Fitting a nanobody to a Gemella phage head closure protein

The site on this phage head closure protein from Gemella poses a mixed chemical problem: a phenylalanine and two leucines offer nonpolar surface among acidic side chains, lysines and asparagines. A binder has to cover the greasy parts while accommodating their polar neighbors.

Target sequence: MPWNDEVILISEGKLIEDDLGQQEKTREELKVLCNEQSVVRSEFYQAARAGFKPQLILEIHSFENNNPFEVIFKNKKYSVIKEYTSKDITELTCEEIKNESR

Starting nanobody: QVQLQESGGGLVQPGGSLRLSCIASGRTSSIYAMGWFRQVPGKERTFVSGINLNNDKPYYVNSVKGRFTISRDRAKNTVYLQMNSLKPEDTAVYYCAAGVRNQSGPYWGQGTQVTVSS

Every structure and outcome here is computed, with effects on binding inferred from models of the complex and not from experiment. Numbering runs sequentially along each chain, without an antibody scheme.

At the start, the binder's Ala33, Phe37, Phe47 and Tyr59 surround target Phe63 on a short helix, while binder Asn102 hydrogen-bonds to the backbone of target Glu29 on a strand. Substitutions are always in the binder, and each variant is built on and compared with the current lead, initially this starting design.

1. Alanine 33 in CDR1 rests against target Phe63 and Glu64. What follows from changing alanine 33 to phenylalanine? Prediction: The variant is strongly disfavored by the calculation, and no reliable complex emerges. The ring probably needs more room than the helix leaves.

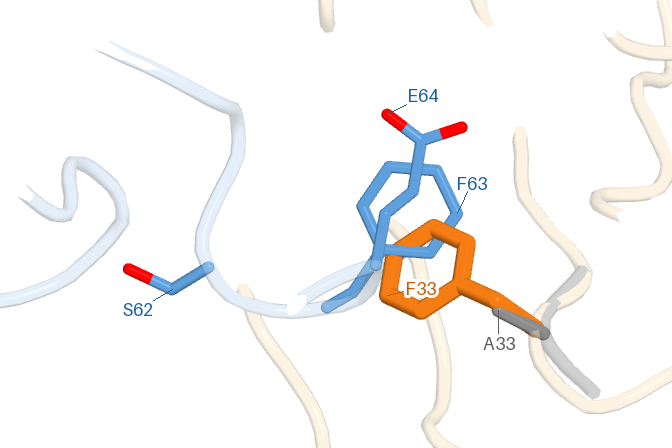
Alanine 33 to phenylalanine, overlaid on the lead's pose near target Phe63 and Glu64, with the old side chain gray, the new orange and target residues blue. The close-ups each come from a single predicted structure, whose polar contacts are dashed; the text goes by what most predictions agree on, which may be fewer bonds.

2. Arginine 101 in CDR3 grazes target Glu28, Glu29 and Leu30. How does arginine 101 to glutamine fare? Prediction: It ranks far lower, with no dependable pose. Glutamine may offer too little to this acidic strand, having neither arginine's charge nor a broad packing surface.

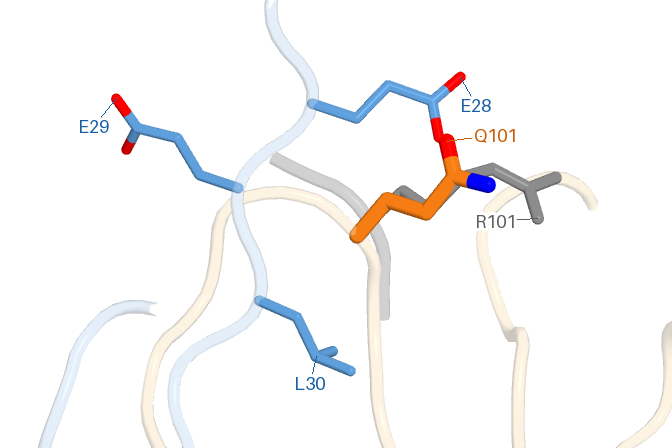
Arginine 101 to glutamine, overlaid on the lead's pose near target Glu28, Glu29 and Leu30.

3. Glycine 35 in CDR1 lightly touches target Phe63, as serine 104 in CDR3 does target Lys31. What if glycine 35 to valine accompanies serine 104 to aspartate? Prediction: The pair is predicted to weaken binding greatly, leaving the placement uncertain. Aspartate could in principle pair with the lysine, but either larger side chain may crowd the interface.

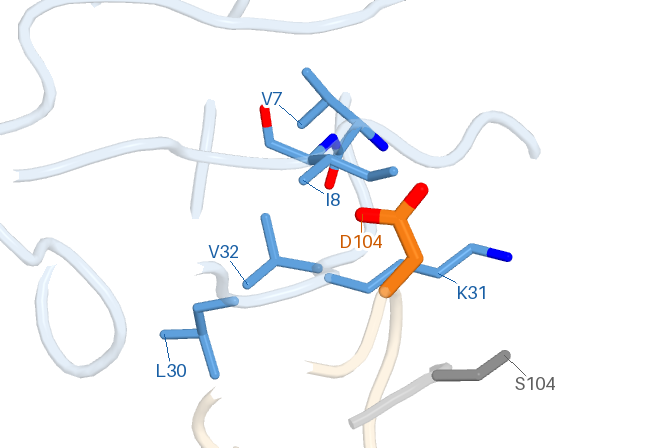
Serine 104 to aspartate, overlaid on the lead's pose near target Lys31.

4. Tyrosine 59 in CDR2 lies against target Ser62, Phe63 and Asp88, and serine 104 skims target Lys31. What comes of tyrosine 59 to alanine with serine 104 to leucine? Prediction: This variant is predicted to bind much worse and has no credible pose. Losing the ring is a plausible cause, though the leucine may contribute.

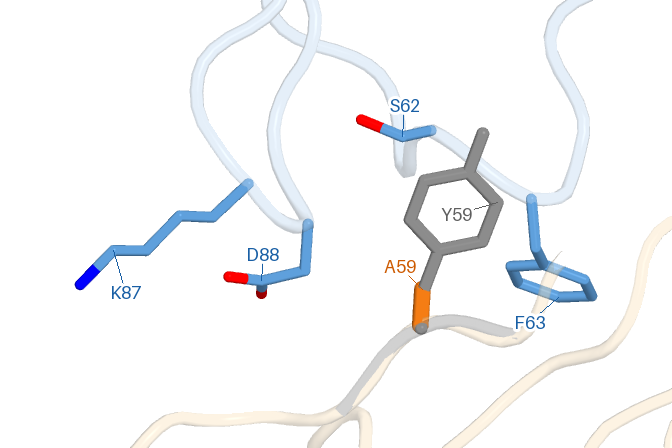
Tyrosine 59 to alanine, overlaid on the lead's pose near target Ser62, Phe63 and Asp88.

5. Alanine 33 and tyrosine 59 both contact target Phe63. How does the site receive alanine 33 to aspartate with tyrosine 59 to glutamine? Prediction: The calculation strongly disfavors them and settles on no trustworthy arrangement. Aspartate may repel target Glu64 while glutamine gives up aromatic packing, but the effects cannot be separated.

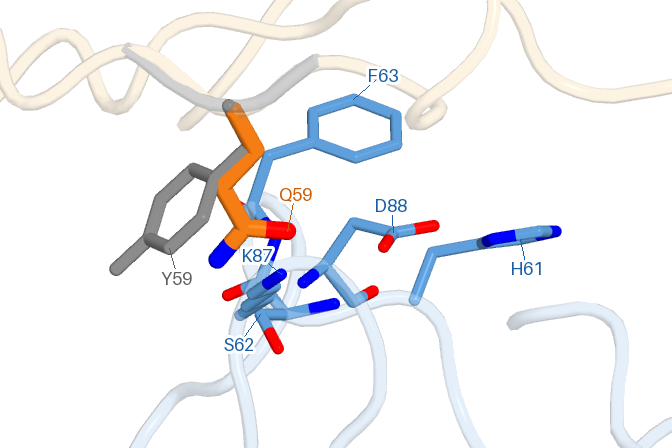
Tyrosine 59 to glutamine, overlaid on the lead's pose near target Ser62, Phe63 and Asp88.

6. Serine 104 makes only marginal contact with target Lys31. What does serine 104 to glycine do by itself? Prediction: It is predicted to strengthen binding, and the variant becomes the current lead. Glycine still just brushes Lys31, but binder framework Trp108 now packs against target Leu33. A smaller, more flexible residue may let CDR3 settle better.

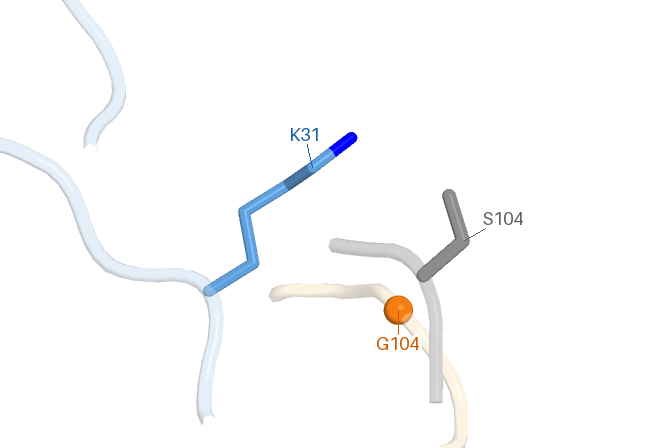
Serine 104 to glycine, beside target Lys31.

7. Next along CDR3, glycine 105 skims target Glu6 and Lys31. What is the effect of glycine 105 to glutamine? Prediction: The substitution is predicted to be very damaging, with no reliable docking. The loop may need glycine's small size or backbone freedom here.

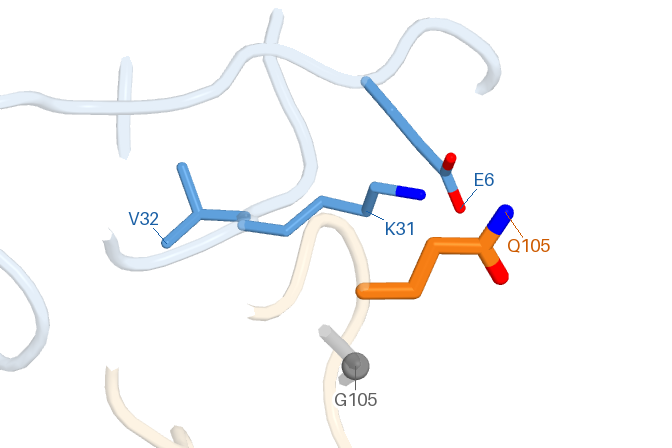
Glycine 105 to glutamine, overlaid on the lead's pose near target Glu6 and Lys31.

8. In the current lead, glycine 99 of CDR3 grazes target Leu30, and arginine 101 forms a salt bridge with target Glu28. What about glycine 99 to isoleucine with arginine 101 to leucine? Prediction: The variant ranks far lower, and its pose is unresolved. Leucine cannot keep the salt bridge and isoleucine adds bulk, so either could be responsible.

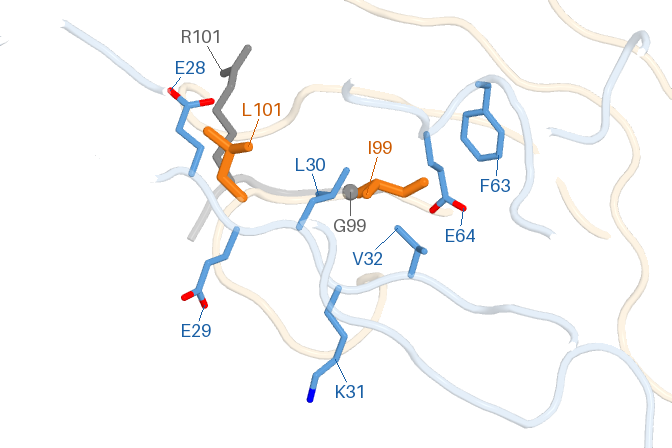
Glycine 99 to isoleucine and arginine 101 to leucine, overlaid on the lead's pose near target Glu28 and Leu30.

9. Tyrosine 32 in CDR1 packs against target Leu30, Asn65 and Asn66 and hydrogen-bonds to the Asn65 backbone, while alanine 33 meets target Phe63 and Glu64. What results from tyrosine 32 to phenylalanine with alanine 33 to serine? Prediction: The pair is favored by the calculation and carried forward in the current lead. Phenylalanine loses the hydrogen bond but keeps the packing and adds Glu64, and serine retains alanine's contacts. The gain may reflect a closer fit, though neither substitution can be credited alone.

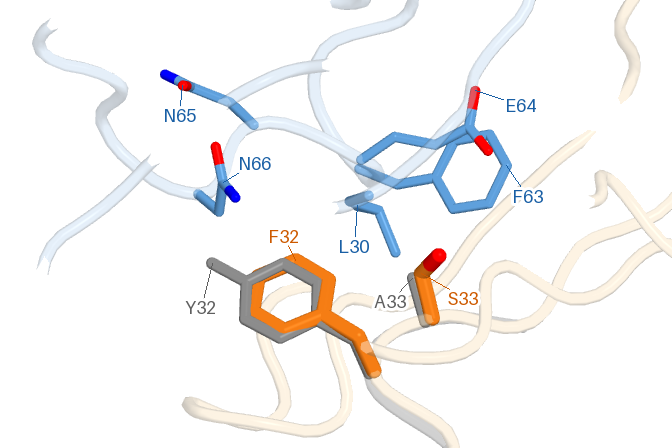
Tyrosine 32 to phenylalanine and alanine 33 to serine, with target Leu30 and Phe63 through Asn66.

10. Glycine 99 has only a glancing contact with target Leu30. How does glycine 99 to isoleucine fare alone? Prediction: It is predicted to bind much worse. The nanobody adopts a different pose, with isoleucine against target Leu33, His61, Phe63 and Glu64. This suggests that the original arrangement has no space for it.

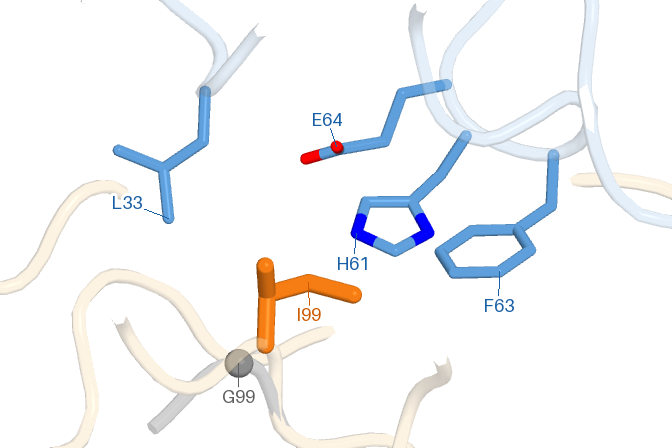
Glycine 99 to isoleucine, with the earlier binder overlaid on the new pose near target Leu33, His61, Phe63 and Glu64.

11. Phenylalanine 32 covers target Leu30 and Glu64 through Asn66, and arginine 101 pairs with target Glu28. What happens with phenylalanine 32 to tyrosine and arginine 101 to tyrosine? Prediction: The pair is predicted to be tolerated, ranking about level with the current lead, which stays. Tyr32 regains its hydrogen bond to Asn65, and Tyr101 packs along target Glu28 through Leu30 and hydrogen-bonds to Asn66. Binder Ser33 and Asn102 add hydrogen bonds to Glu64 and Glu28, respectively. Together these may offset the lost salt bridge.

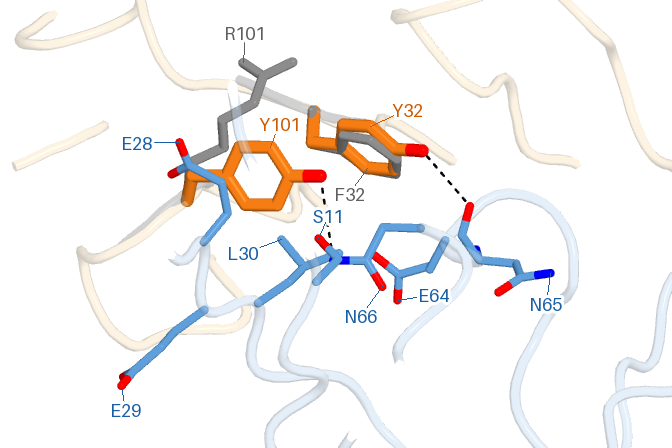
Phenylalanine 32 to tyrosine and arginine 101 to tyrosine, with target Glu28, Leu30, Asn65 and Asn66.

12. Phenylalanine 32 spans target Leu30 and Glu64 through Asn66, and serine 33 sits against target Phe63 and Glu64. What do phenylalanine 32 to leucine and serine 33 to arginine bring? Prediction: The variant ranks lower. Arginine hydrogen-bonds to the backbone of Phe63 and Asn65, but leucine packs only against target Glu28. Binder Asn52 loses its bond to Asn65, and binder Tyr59 leaves target Asp88. The new contacts apparently fail to repay those displaced.

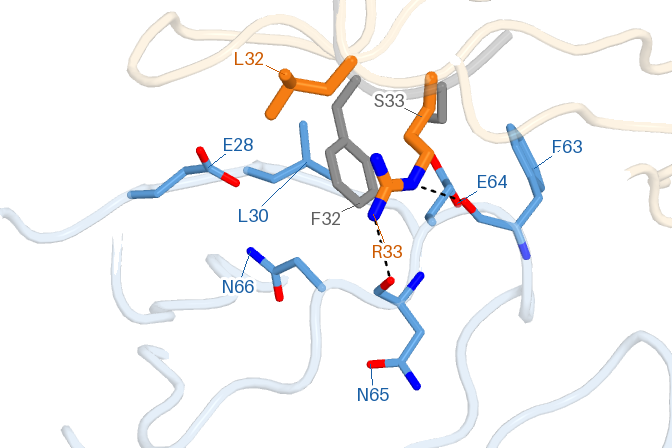
Phenylalanine 32 to leucine and serine 33 to arginine, with target Glu28, Leu30 and Phe63 through Asn66.

13. Valine 100 in CDR3 brushes target Glu29 and Leu30. Where does valine 100 to serine rank? Prediction: It ranks about the same, and the current lead is retained. Serine makes the same faint contacts, so this side chain probably contributes little.

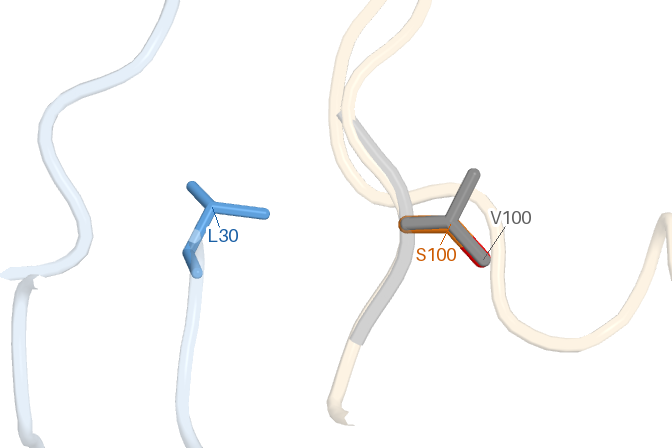
Valine 100 to serine, beside target Leu30.

14. Phenylalanine 32 reaches from target Leu30 to Asn66, and tyrosine 59 from target Ser62 and Phe63 to Asp88. What follows from phenylalanine 32 to methionine with tyrosine 59 to valine? Prediction: The calculation strongly disfavors the pair. Methionine keeps only Leu30, and valine loses Ser62. Binder Ser33, Asn52 and Pro106 also lose contacts. Nonpolar character alone seems unable to replace both rings.

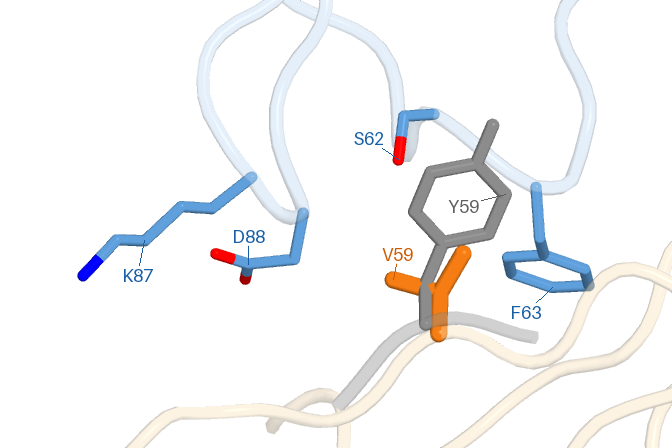
Tyrosine 59 to valine, with target Ser62, Phe63 and Asp88.

15. Glycine 35 just reaches target Phe63, while tyrosine 59 packs against it and target Ser62 and Asp88. What about glycine 35 to leucine with tyrosine 59 to serine? Prediction: The variant is predicted to bind far worse. Both new residues pack only against Phe63, which binder Ser33 loses, and binder Phe32 leaves target Asn65 and Asn66. Despite some new contacts elsewhere, added bulk or the missing ring may shift the helix unfavorably.

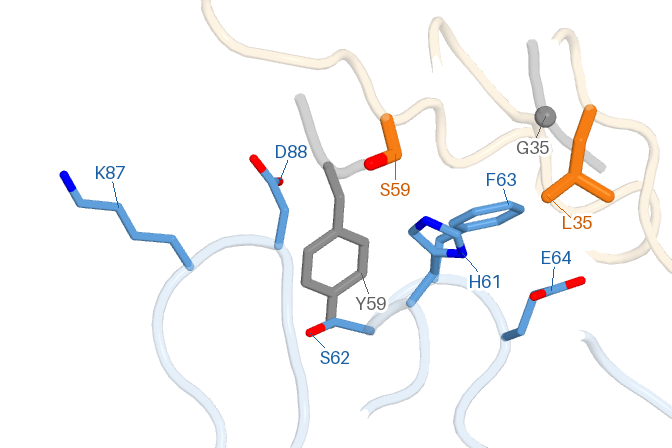
Glycine 35 to leucine and tyrosine 59 to serine, around target Phe63.

16. Tyrosine 59 contacts target Ser62, Phe63 and Asp88, and glycine 104 skims target Lys31. How do tyrosine 59 to lysine and glycine 104 to glutamate fare? Prediction: They are predicted to weaken binding sharply, and no convincing complex forms. Each charge has a potential partner, but that may not compensate for losing the ring, the glycine or both.

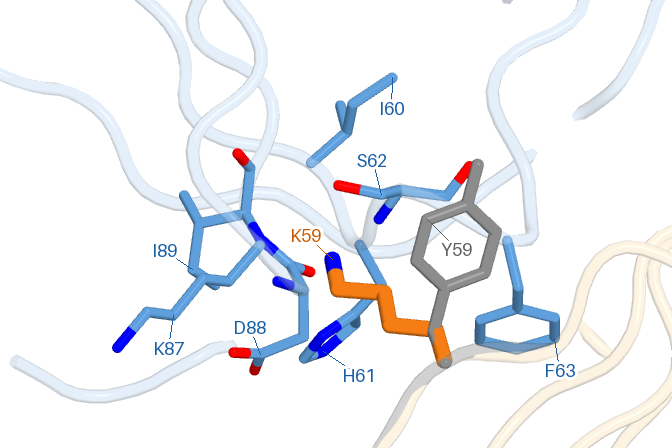
Tyrosine 59 to lysine, overlaid on the lead's pose near target Phe63, Lys87 and Asp88.

17. Serine 33 lies against target Phe63 and Glu64. What does serine 33 to arginine do alone? Prediction: It ranks far lower, without a reliable pose. Size probably outweighs any attraction to Glu64. Why the penalty is milder alongside Leu32 in variant 12 remains unclear.

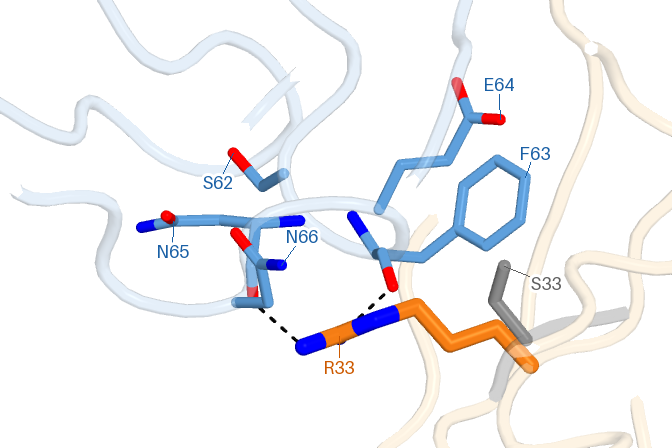
Serine 33 to arginine, near target Phe63, Glu64 and Asn65.

18. Glycine 50 in CDR2 lightly touches target Phe63. What is the effect of glycine 50 to aspartate? Prediction: It is predicted to be severely damaging, and the placement becomes uncertain. A carboxylate here probably crowds the ring and loses access to water.

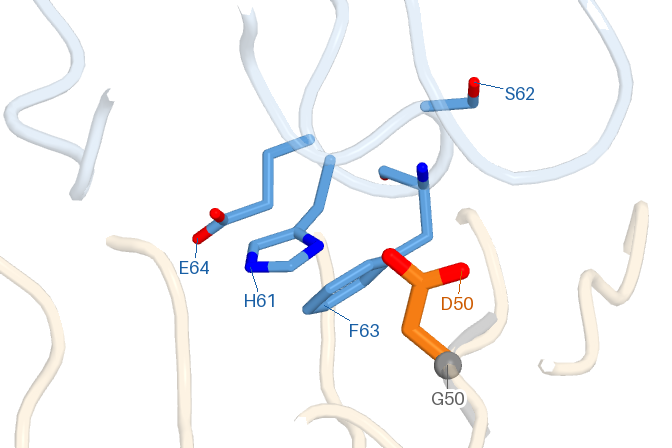
Glycine 50 to aspartate, overlaid on the lead's pose near target Phe63.

19. Serine 33 adjoins target Phe63 and Glu64, and tyrosine 59 adjoins target Ser62, Phe63 and Asp88. What comes of serine 33 to glutamate with tyrosine 59 to glutamate? Prediction: The pair is heavily disfavored, with no dependable pose. Either glutamate could be repelled by its acidic neighbor, and the tyrosine ring is lost too.

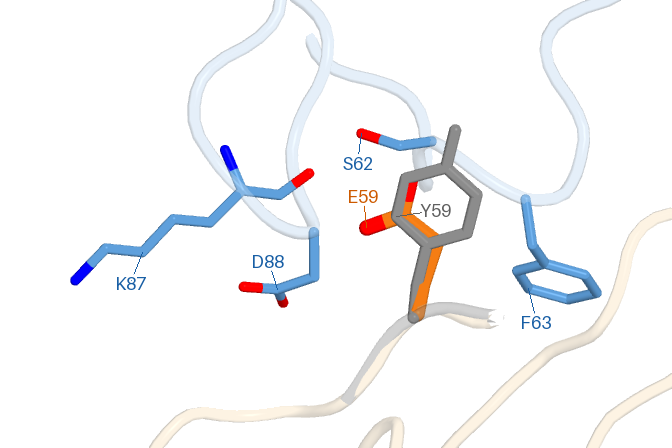
Tyrosine 59 to glutamate, overlaid on the lead's pose near target Phe63 and Asp88.

The best design overall is variant 9, combining serine 104 to glycine, tyrosine 32 to phenylalanine and alanine 33 to serine. It is predicted to bind far better than the start, and its interface is modelled with confidence.

Final nanobody: QVQLQESGGGLVQPGGSLRLSCIASGRTSSIFSMGWFRQVPGKERTFVSGINLNNDKPYYVNSVKGRFTISRDRAKNTVYLQMNSLKPEDTAVYYCAAGVRNQGGPYWGQGTQVTVSS

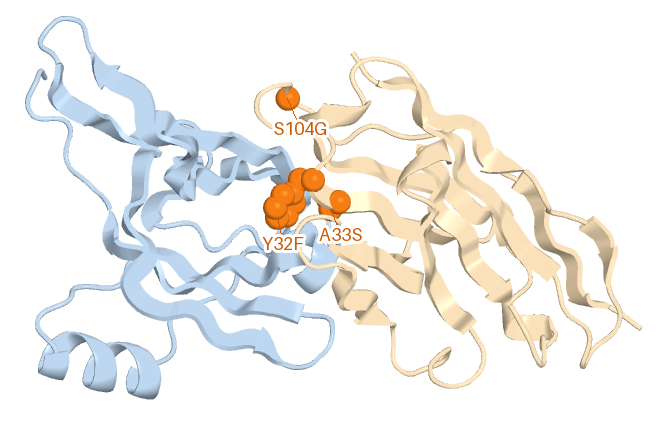
The final complex, with the target pale blue, the binder pale orange and side chains that differ from the start as orange spheres.

The predictions favor enclosing target Phe63 with aromatic residues, binder Phe37, Phe47 and Tyr59, while keeping positions 33, 35 and 50 small. They also favor a ring at binder position 32, spanning target Leu30 and the Asn65 region. The cases for positions 32, 35 and 59 rest on paired substitutions, and Phe37 and Phe47 are never varied.

In the model, binder Asn52 and Asn102 secure the target backbone with hydrogen bonds, and binder Pro106 and Trp108 cover target Leu33. CDR3 is predicted to do best with glycines at 99, 104 and 105. Position 100 accepts valine or serine, and position 101 suits arginine facing target Glu28, or tyrosine in the one combination tried. The calculations argue against adding bulk at the small positions, placing acids near target Phe63, or trading rings for charges.